Antibody variants against ribosomal silencing factor RsfS

The starting design is an antibody Fv whose heavy chain (HC) and light chain (LC) both rest their loops on ribosomal silencing factor RsfS from unclassified Acidobacteriota. All structures and effects on binding described here are computed, and none is measured.

Target sequence: MRLPVPLDVAVRAALGRKAEDVVVLDLRKAADFADYFVLISGGNQRQLVAIADAVLDALRAEGRRPGHLAGYPRQEWILLDYGGFVVHVFTPRTRAFYDLERLWGGATRVEVAG

Starting design: VH: QVQLQESGPGLVKPSETLSLTCTVSGFSLGFNILHWVRQAPGKGLEWLGVIHLKGFTEYNTPFTSRLTISVDTSKNQFSLKLSSVTAADTAVYYCARRKRSGFAHWGQGTLVTVSS VL: EIVLTQSPDFQSVTPKEKVTITCRASQSDEDYLHWYQQKPDQSPKLLIKHATTLVSGIPSRFSGSGSGTDFTLTINSLEAEDAATYYCQQNDPSSYTFGQGTKLEIK

This is the structural model for those sequences.
Amino acid sequence: MRLPVPLDVAVRAALGRKAEDVVVLDLRKAADFADYFVLISGGNQRQLVAIADAVLDALRAEGRRPGHLAGYPRQEWILLDYGGFVVHVFTPRTRAFYDLERLWGGATRVEVAG
Amino acid sequence: QVQLQESGPGLVKPSETLSLTCTVSGFSLGFNILHWVRQAPGKGLEWLGVIHLKGFTEYNTPFTSRLTISVDTSKNQFSLKLSSVTAADTAVYYCARRKRSGFAHWGQGTLVTVSS
Amino acid sequence: EIVLTQSPDFQSVTPKEKVTITCRASQSDEDYLHWYQQKPDQSPKLLIKHATTLVSGIPSRFSGSGSGTDFTLTINSLEAEDAATYYCQQNDPSSYTFGQGTKLEIK
């Protein structure tokens, strides 16, 4: 498998809600706080919630819940923390401002076909 | 390695604001998720709140009206302020860093006594 | 809100014995259950993550088991240095909850 099953489930759920610029960062050699980040863009706060809800629902159907949830539902950056991986949903402006991809030069970027 | 150090006054008067700092070292740059946890004398551990990447916070429900957690990234410092304290707020206060799911890194703790 | 109830509150133990500590959660979970050791005047130390995974550097005499709402920490052959208070801890989306603690003392 290209991605661990929970990540594949999350990515597919996000794409089903017209999520944009979906990127997976493999942090296993670069950081100790998560194995993967899943980075997702949505056009506005309402779409961020719709994407987050789709991810939450799809992973719940797989028997998984987040260990922590931040920024839901009011922020322009929603964080769904599953321990081994963290799903980030933000607007393009907020995503560019925080620039999580730059913070880990040693991370492997995995593009997602969509 | 990551090291955490709590600091602040050991004595605070009732109704005043308790103010603590956690200094992080051994971490070069990047994402920090820092938690505050306290322990009243002879009691168990109580989670207070968390600050996520670049300033997003979540607080334990009983503290939402009194607690502020903040970060100064230029100093690698995280701060806790708890307003309107009473004797019930006397505790050892820890900062802790989560590694994946568990709290893998803890400061040594600092005792704060609330007393007239 | 998750409530974690540990049993027993206190146990006086003899070296080399097998010791079992239980943690019952009010809410079924996906293994966001962790165990910590806290020696007197020290910070807590993570022992077991995700109910069963031993943290690197922790002696193999420690193990964790359980799922759903019932979890167990086991020390298979107690050593004197294991005298401490043990806490379970569980996450939910809005909170982090600790059990009340189980104190082990050496006879």

Residues are numbered sequentially along each chain. HC CDR-H1 and CDR-H2 lie against a largely aromatic surface that includes target Phe33, Trp77 and Trp104. HC CDR-H3 faces target Asp32, Asp35 and Asp81, while the LC follows the target from Arg65 to Leu69. Each candidate is made from the running best, initially the starting design, and compared with it.

Problem. HC His105, in CDR-H3, only grazes target Asp32. What does H105I do to predicted binding?

Solution. Predicted binding is weaker. The candidate has no reliable modelled pose, and so faint an original contact does not explain the loss.

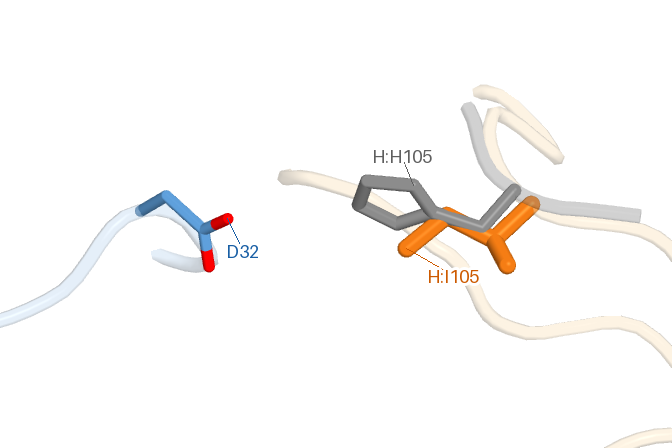
HC H105I is shown near target Asp32, with the old side chain in gray, the new one in orange and the target in blue. These views use one predicted model apiece and draw its polar contacts as dashes; a bond that most other predictions lack is treated as absent in the text.

Problem. HC Ser101, also in CDR-H3, has no lasting contact with the target. How does S101L fare?

Solution. It underperforms in silico by a wide margin, and its placement is uncertain. One possibility is that the bulkier leucine disturbs the loop that presents the neighboring basic residues to the target's aspartates.

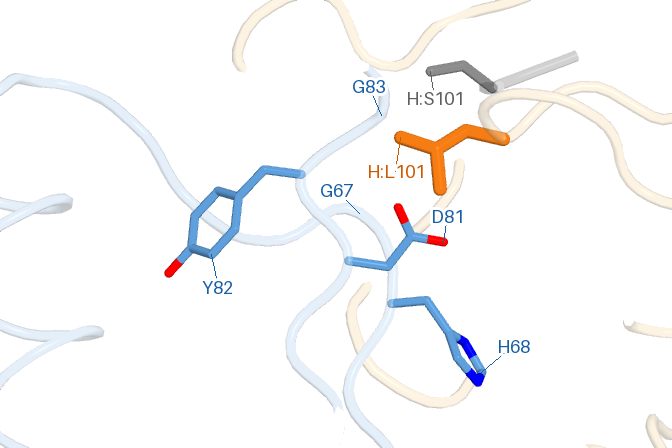
HC S101L is shown with target Gly67, His68, Asp81, Tyr82 and Gly83.

Problem. A candidate combines HC V50L with LC Y32L. HC Val50, in CDR-H2, brushes target His68. LC Tyr32, in CDR-L1, lies along target Arg65, Pro66 and Gly67 and hydrogen-bonds to the backbone of Arg65 and Gly67. What is the expected effect?

Solution. Predicted affinity is much lower, and the new contacts cannot be assigned. A leucine side chain cannot make the tyrosine's hydrogen bonds, which is a plausible cause, although the HC change may contribute too.

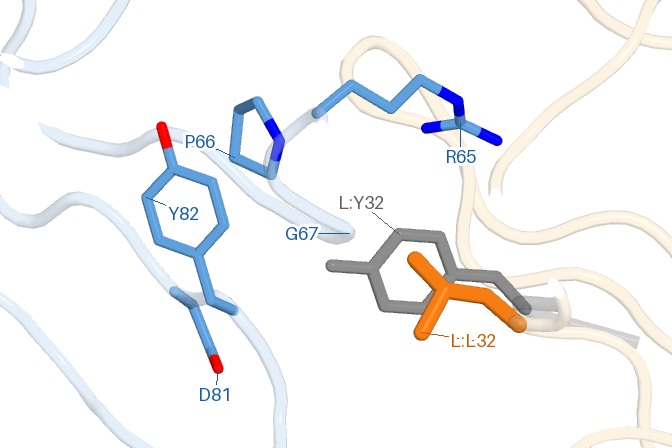
LC Y32L is overlaid on the earlier design's pose, with target Arg65, Pro66 and Gly67.

Problem. LC Y32I/Y96G replaces that same hydrogen-bonding tyrosine along with LC Tyr96, which sits in CDR-L3 against target His68. How does this pair compare with the running best?

Solution. The pair is computed to be unfavorable. No dependable pose emerges, but isoleucine lacks a hydroxyl and glycine has no side chain, so either change could loosen the hold on this stretch of the target.

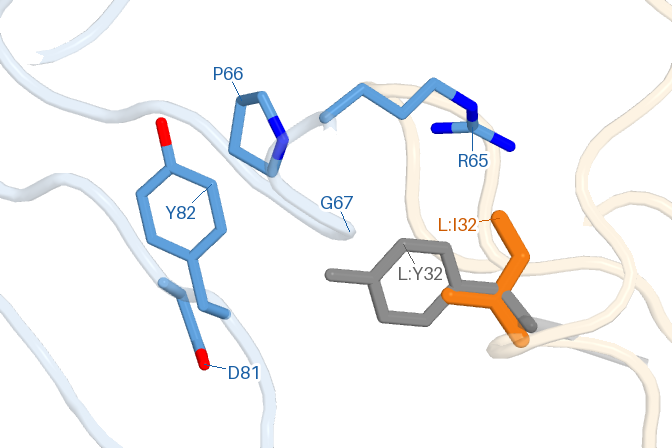
LC Y32I is superimposed on the earlier design's pose, beside target Arg65, Pro66 and Gly67.

Problem. HC Arg97, in CDR-H3, forms a salt bridge with Asp32 in a target loop. What follows from R97K?

Solution. The change is predicted to impair binding, and the pose is unresolved. Since lysine keeps the positive charge, arginine's longer reach or its flat guanidinium group, which can pair with both oxygens of a carboxylate, probably matters here.

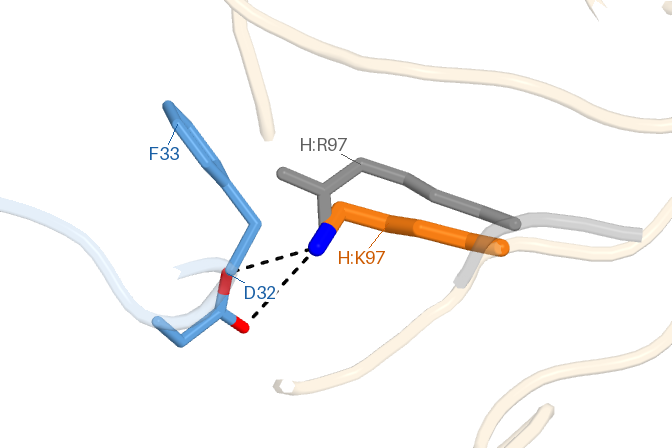
HC R97K is shown with target Asp32 and Phe33.

Problem. HC Leu53, in CDR-H2, nestles against target Trp77 and Leu100, and HC Lys99, in CDR-H3, leans on target Asp32. How does L53M/K99R perform?

Solution. Predicted binding is far weaker, with no trustworthy structure to inspect. Both changes preserve the general character of the side chain, which suggests that shape matters at one or both positions. Their effects cannot be separated.

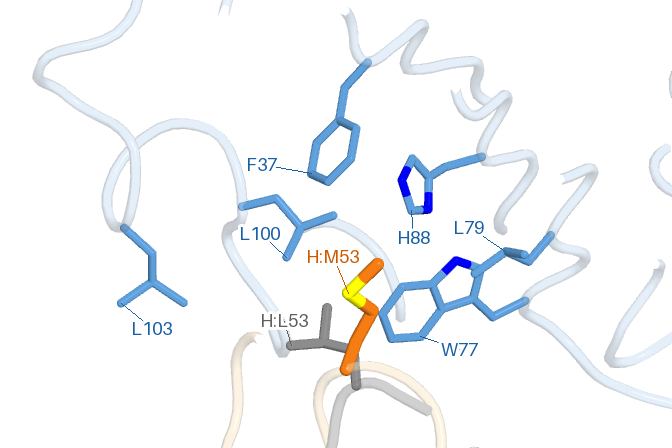
HC L53M is shown among target Phe37, Trp77, Leu79, His88, Leu100 and Leu103.

Problem. HC Arg100, in CDR-H3, runs along the target loop from Asp32 to Asp35, with a hydrogen bond to the Asp32 backbone and a salt bridge to Asp35. What happens with R100T?

Solution. The change is computed to be strongly unfavorable. The new arrangement is uncertain, but threonine is short and neutral, so it presumably can neither span this acidic loop nor complement its charge.

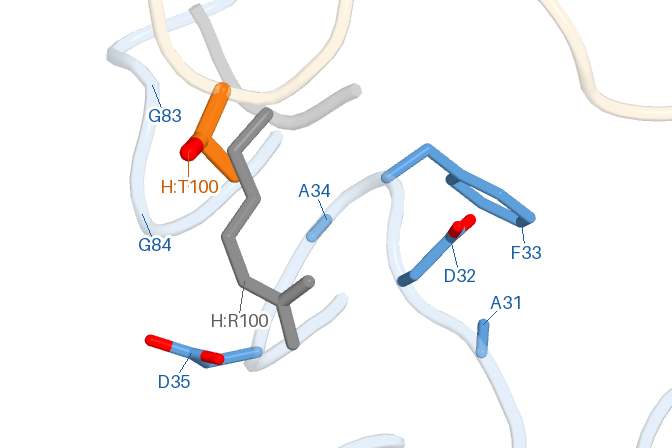
HC R100T is shown beside target Asp32, Phe33, Ala34 and Asp35.

Problem. LC Asp29, in CDR-L1, makes a salt bridge with target Arg65, and LC Tyr96 contacts target His68. Where does D29W/Y96L rank?

Solution. It greatly underperforms in silico and cannot be placed with confidence. Tryptophan removes the charge that pairs with target Arg65, and leucine removes the ring next to target His68. Either loss, or both, may be responsible.

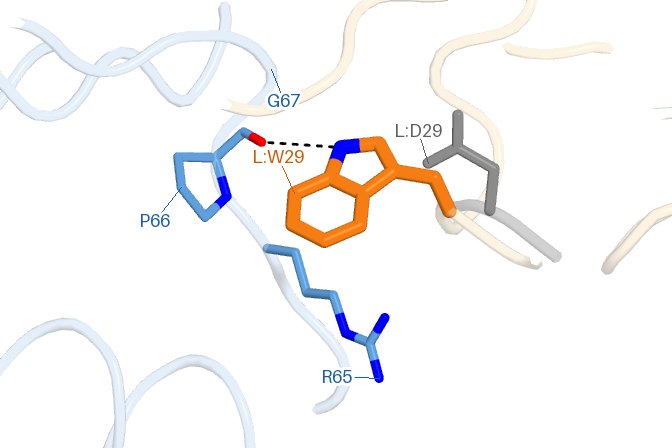
LC D29W is shown with target Arg65, Pro66 and Gly67.

Problem. LC Glu30, in CDR-L1, makes no consistent contact with the target. Does E30D, which shortens it by one carbon, alter the prediction?

Solution. Predicted affinity is lower. No reliable pose is available, and the original contacts offer no explanation.

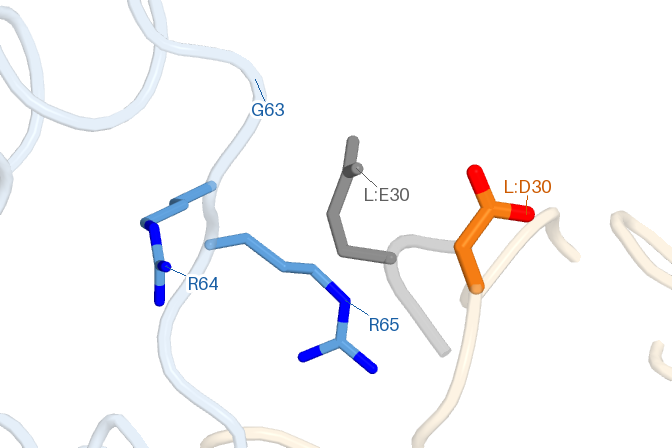
LC E30D is shown near target Gly63, Arg64 and Arg65.

Problem. HC L53T/R100Y changes both the leucine next to target Trp77 and Leu100 and the arginine paired with target Asp35. What is the result?

Solution. The pair is predicted to impair binding severely, and its contacts remain undetermined. As with R100T, losing the positive charge is a likely factor. The smaller, more polar threonine may also cover the target's hydrophobic surface less well.

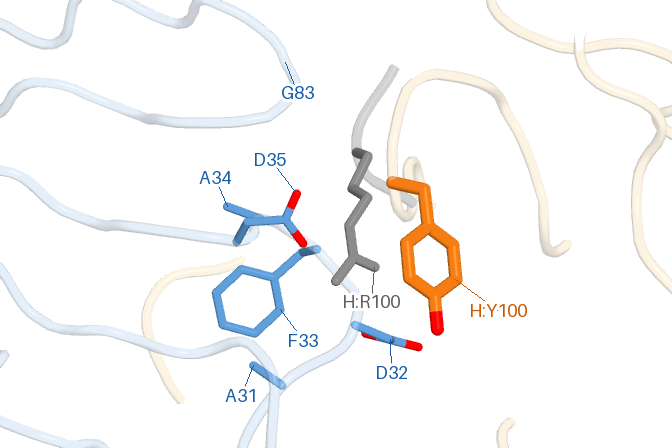
HC R100Y is overlaid on the earlier design's pose, with target Asp32, Phe33, Ala34 and Asp35.

Problem. HC Gly30, in CDR-H1, just reaches target Leu103, while HC Leu53 rests on target Trp77 and Leu100. How does G30A/L53Y compare?

Solution. It outperforms the starting design in silico and becomes the running best. HC Tyr53 contacts target Phe33, Phe37, Trp77, His88 and Trp104 and hydrogen-bonds to His88, whereas HC Ala30 has no stable contact. Elsewhere, HC Arg100 gains contact with target Gly83, but loses its hydrogen bond to the target Asp32 backbone and its packing against Asp32 and Ala34. A ring with a polar tip plausibly suits this aromatic pocket, though neither change is tested alone and both are carried forward.

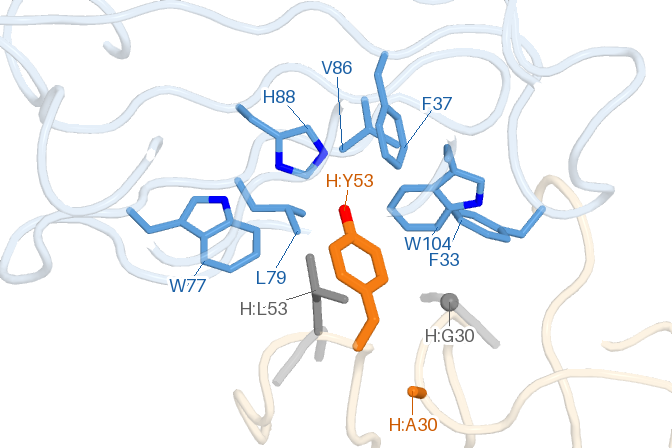
HC G30A/L53Y is shown with target Phe33, Phe37, Trp77, His88 and Trp104.

Problem. LC Asp92, in CDR-L3, lightly contacts target Arg65 and Gly67. What does D92Q do?

Solution. Predicted binding is weaker. LC Gln92 skims the same two residues. HC Arg100 regains its hydrogen bond to the target Asp32 backbone, but HC Tyr53 loses its hydrogen bond to target His88 and its contact with Trp104. The cost may therefore come from a shift elsewhere in the interface.

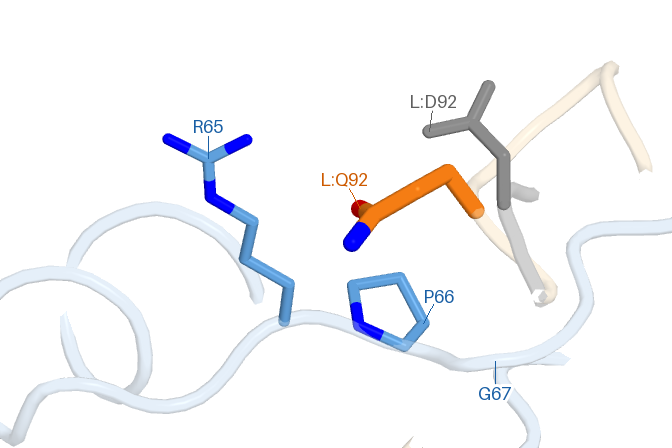
LC D92Q is shown with target Arg65, Pro66 and Gly67.

Problem. In the running best, HC Phe31 of CDR-H1 lies against target Leu103 and Trp104. What is expected of F31K?

Solution. Predicted affinity is much higher, and this candidate becomes the running best. HC Lys31 keeps both contacts, and LC Asp92 gains a backbone-to-backbone hydrogen bond with target Gly67. Lysine's carbon chain may supply the packing while its charged tip stays solvated, but these modest contact differences do not fully explain so large a gain.

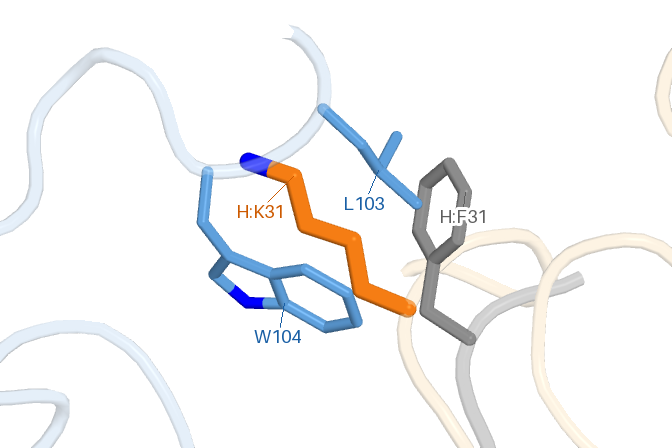
HC F31K is shown beside target Leu103 and Trp104.

Problem. HC Asn32, in CDR-H1, makes glancing contact with target Asp32 and Phe33. How does N32R fare?

Solution. It is computed to be unfavorable. HC Arg32 finds no persistent partner on the target, despite the nearby aspartate. An opposite charge apparently needs suitable geometry as well as proximity.

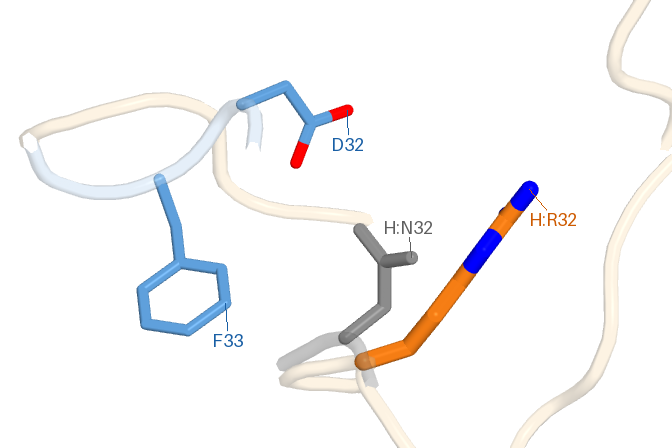
HC N32R is shown with target Asp32 and Phe33.

Problem. HC Glu58, in CDR-H2, sits against His68 and Ala70 on a target strand. What follows from E58S?

Solution. The change is predicted to improve binding and joins the running best. HC Ser58 hydrogen-bonds to target His68, and HC Lys31 gains a hydrogen bond to the backbone of target Leu103. A short hydroxyl side chain may fit this strand more comfortably than a long, charged one that has no salt bridge to offset its desolvation.

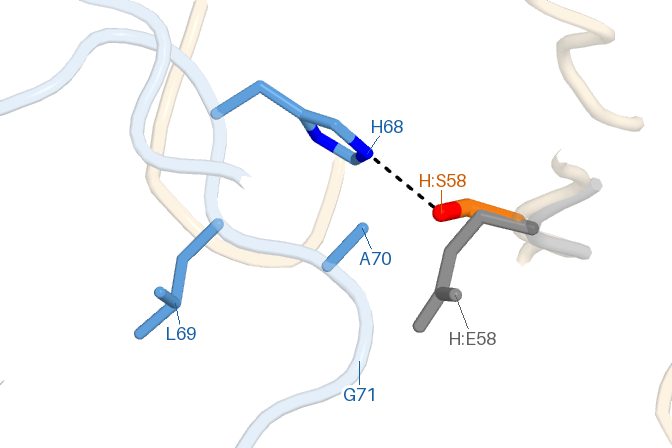
HC E58S is shown with target His68, Leu69, Ala70 and Gly71.

Problem. HC Arg98, in CDR-H3, forms a salt bridge with target Asp81, and the backbone of LC Asp92 hydrogen-bonds to that of target Gly67. What do HC R98K and LC D92Y do together?

Solution. Predicted binding is about the same, so the running best stays as it is. HC Lys98 retains the salt bridge, while LC Tyr92 rests against target Arg65 and no longer makes the backbone bond. Both changes may be neutral, or their effects may cancel.

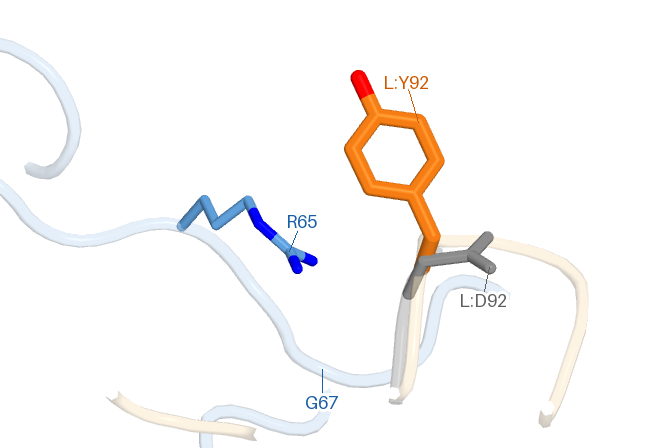
LC D92Y is shown with target Arg65 and Gly67.

The best design overall carries HC G30A/F31K/L53Y/E58S with an unchanged LC. Its predicted binding is far stronger than that of the start, and its interface is modelled with confidence.

Final design: VH: QVQLQESGPGLVKPSETLSLTCTVSGFSLAKNILHWVRQAPGKGLEWLGVIHYKGFTSYNTPFTSRLTISVDTSKNQFSLKLSSVTAADTAVYYCARRKRSGFAHWGQGTLVTVSS VL: EIVLTQSPDFQSVTPKEKVTITCRASQSDEDYLHWYQQKPDQSPKLLIKHATTLVSGIPSRFSGSGSGTDFTLTINSLEAEDAATYYCQQNDPSSYTFGQGTKLEIK

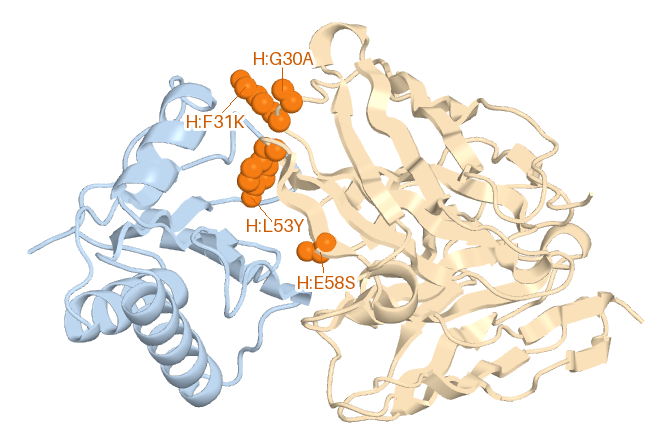
The whole final complex is shown with the target in pale blue, the binder in pale orange and the side chains that differ from the start as orange spheres.

On the target's aromatic surface, the predictions favor a tyrosine at HC 53 that reaches target His88, tested only alongside alanine at HC 30. They also favor lysine over phenylalanine at HC 31, against target Leu103 and Trp104, and serine over glutamate at HC 58, beside target His68. HC Lys54 and Phe56 add packing around target Trp77, though neither is varied.

The target's aspartates appear to call for a basic CDR-H3, with arginine at HC 97 for Asp32, arginine at HC 100 for Asp35, and a positive side chain at HC 98 for Asp81, where lysine may also serve. Along target Arg65 to Leu69, the favored design keeps the acidic LC Asp29, the aromatic LC Tyr32 and Tyr96, and backbone hydrogen bonds from LC 91 to 93. The evidence for those three side chains comes only from paired changes.

The predictions argue against removing these charges and rings, and against leucine at HC 101, isoleucine at HC 105, arginine at HC 32 or glutamine at LC 92. Even a conservative change at a position with little contact, such as LC E30D, can lower predicted affinity.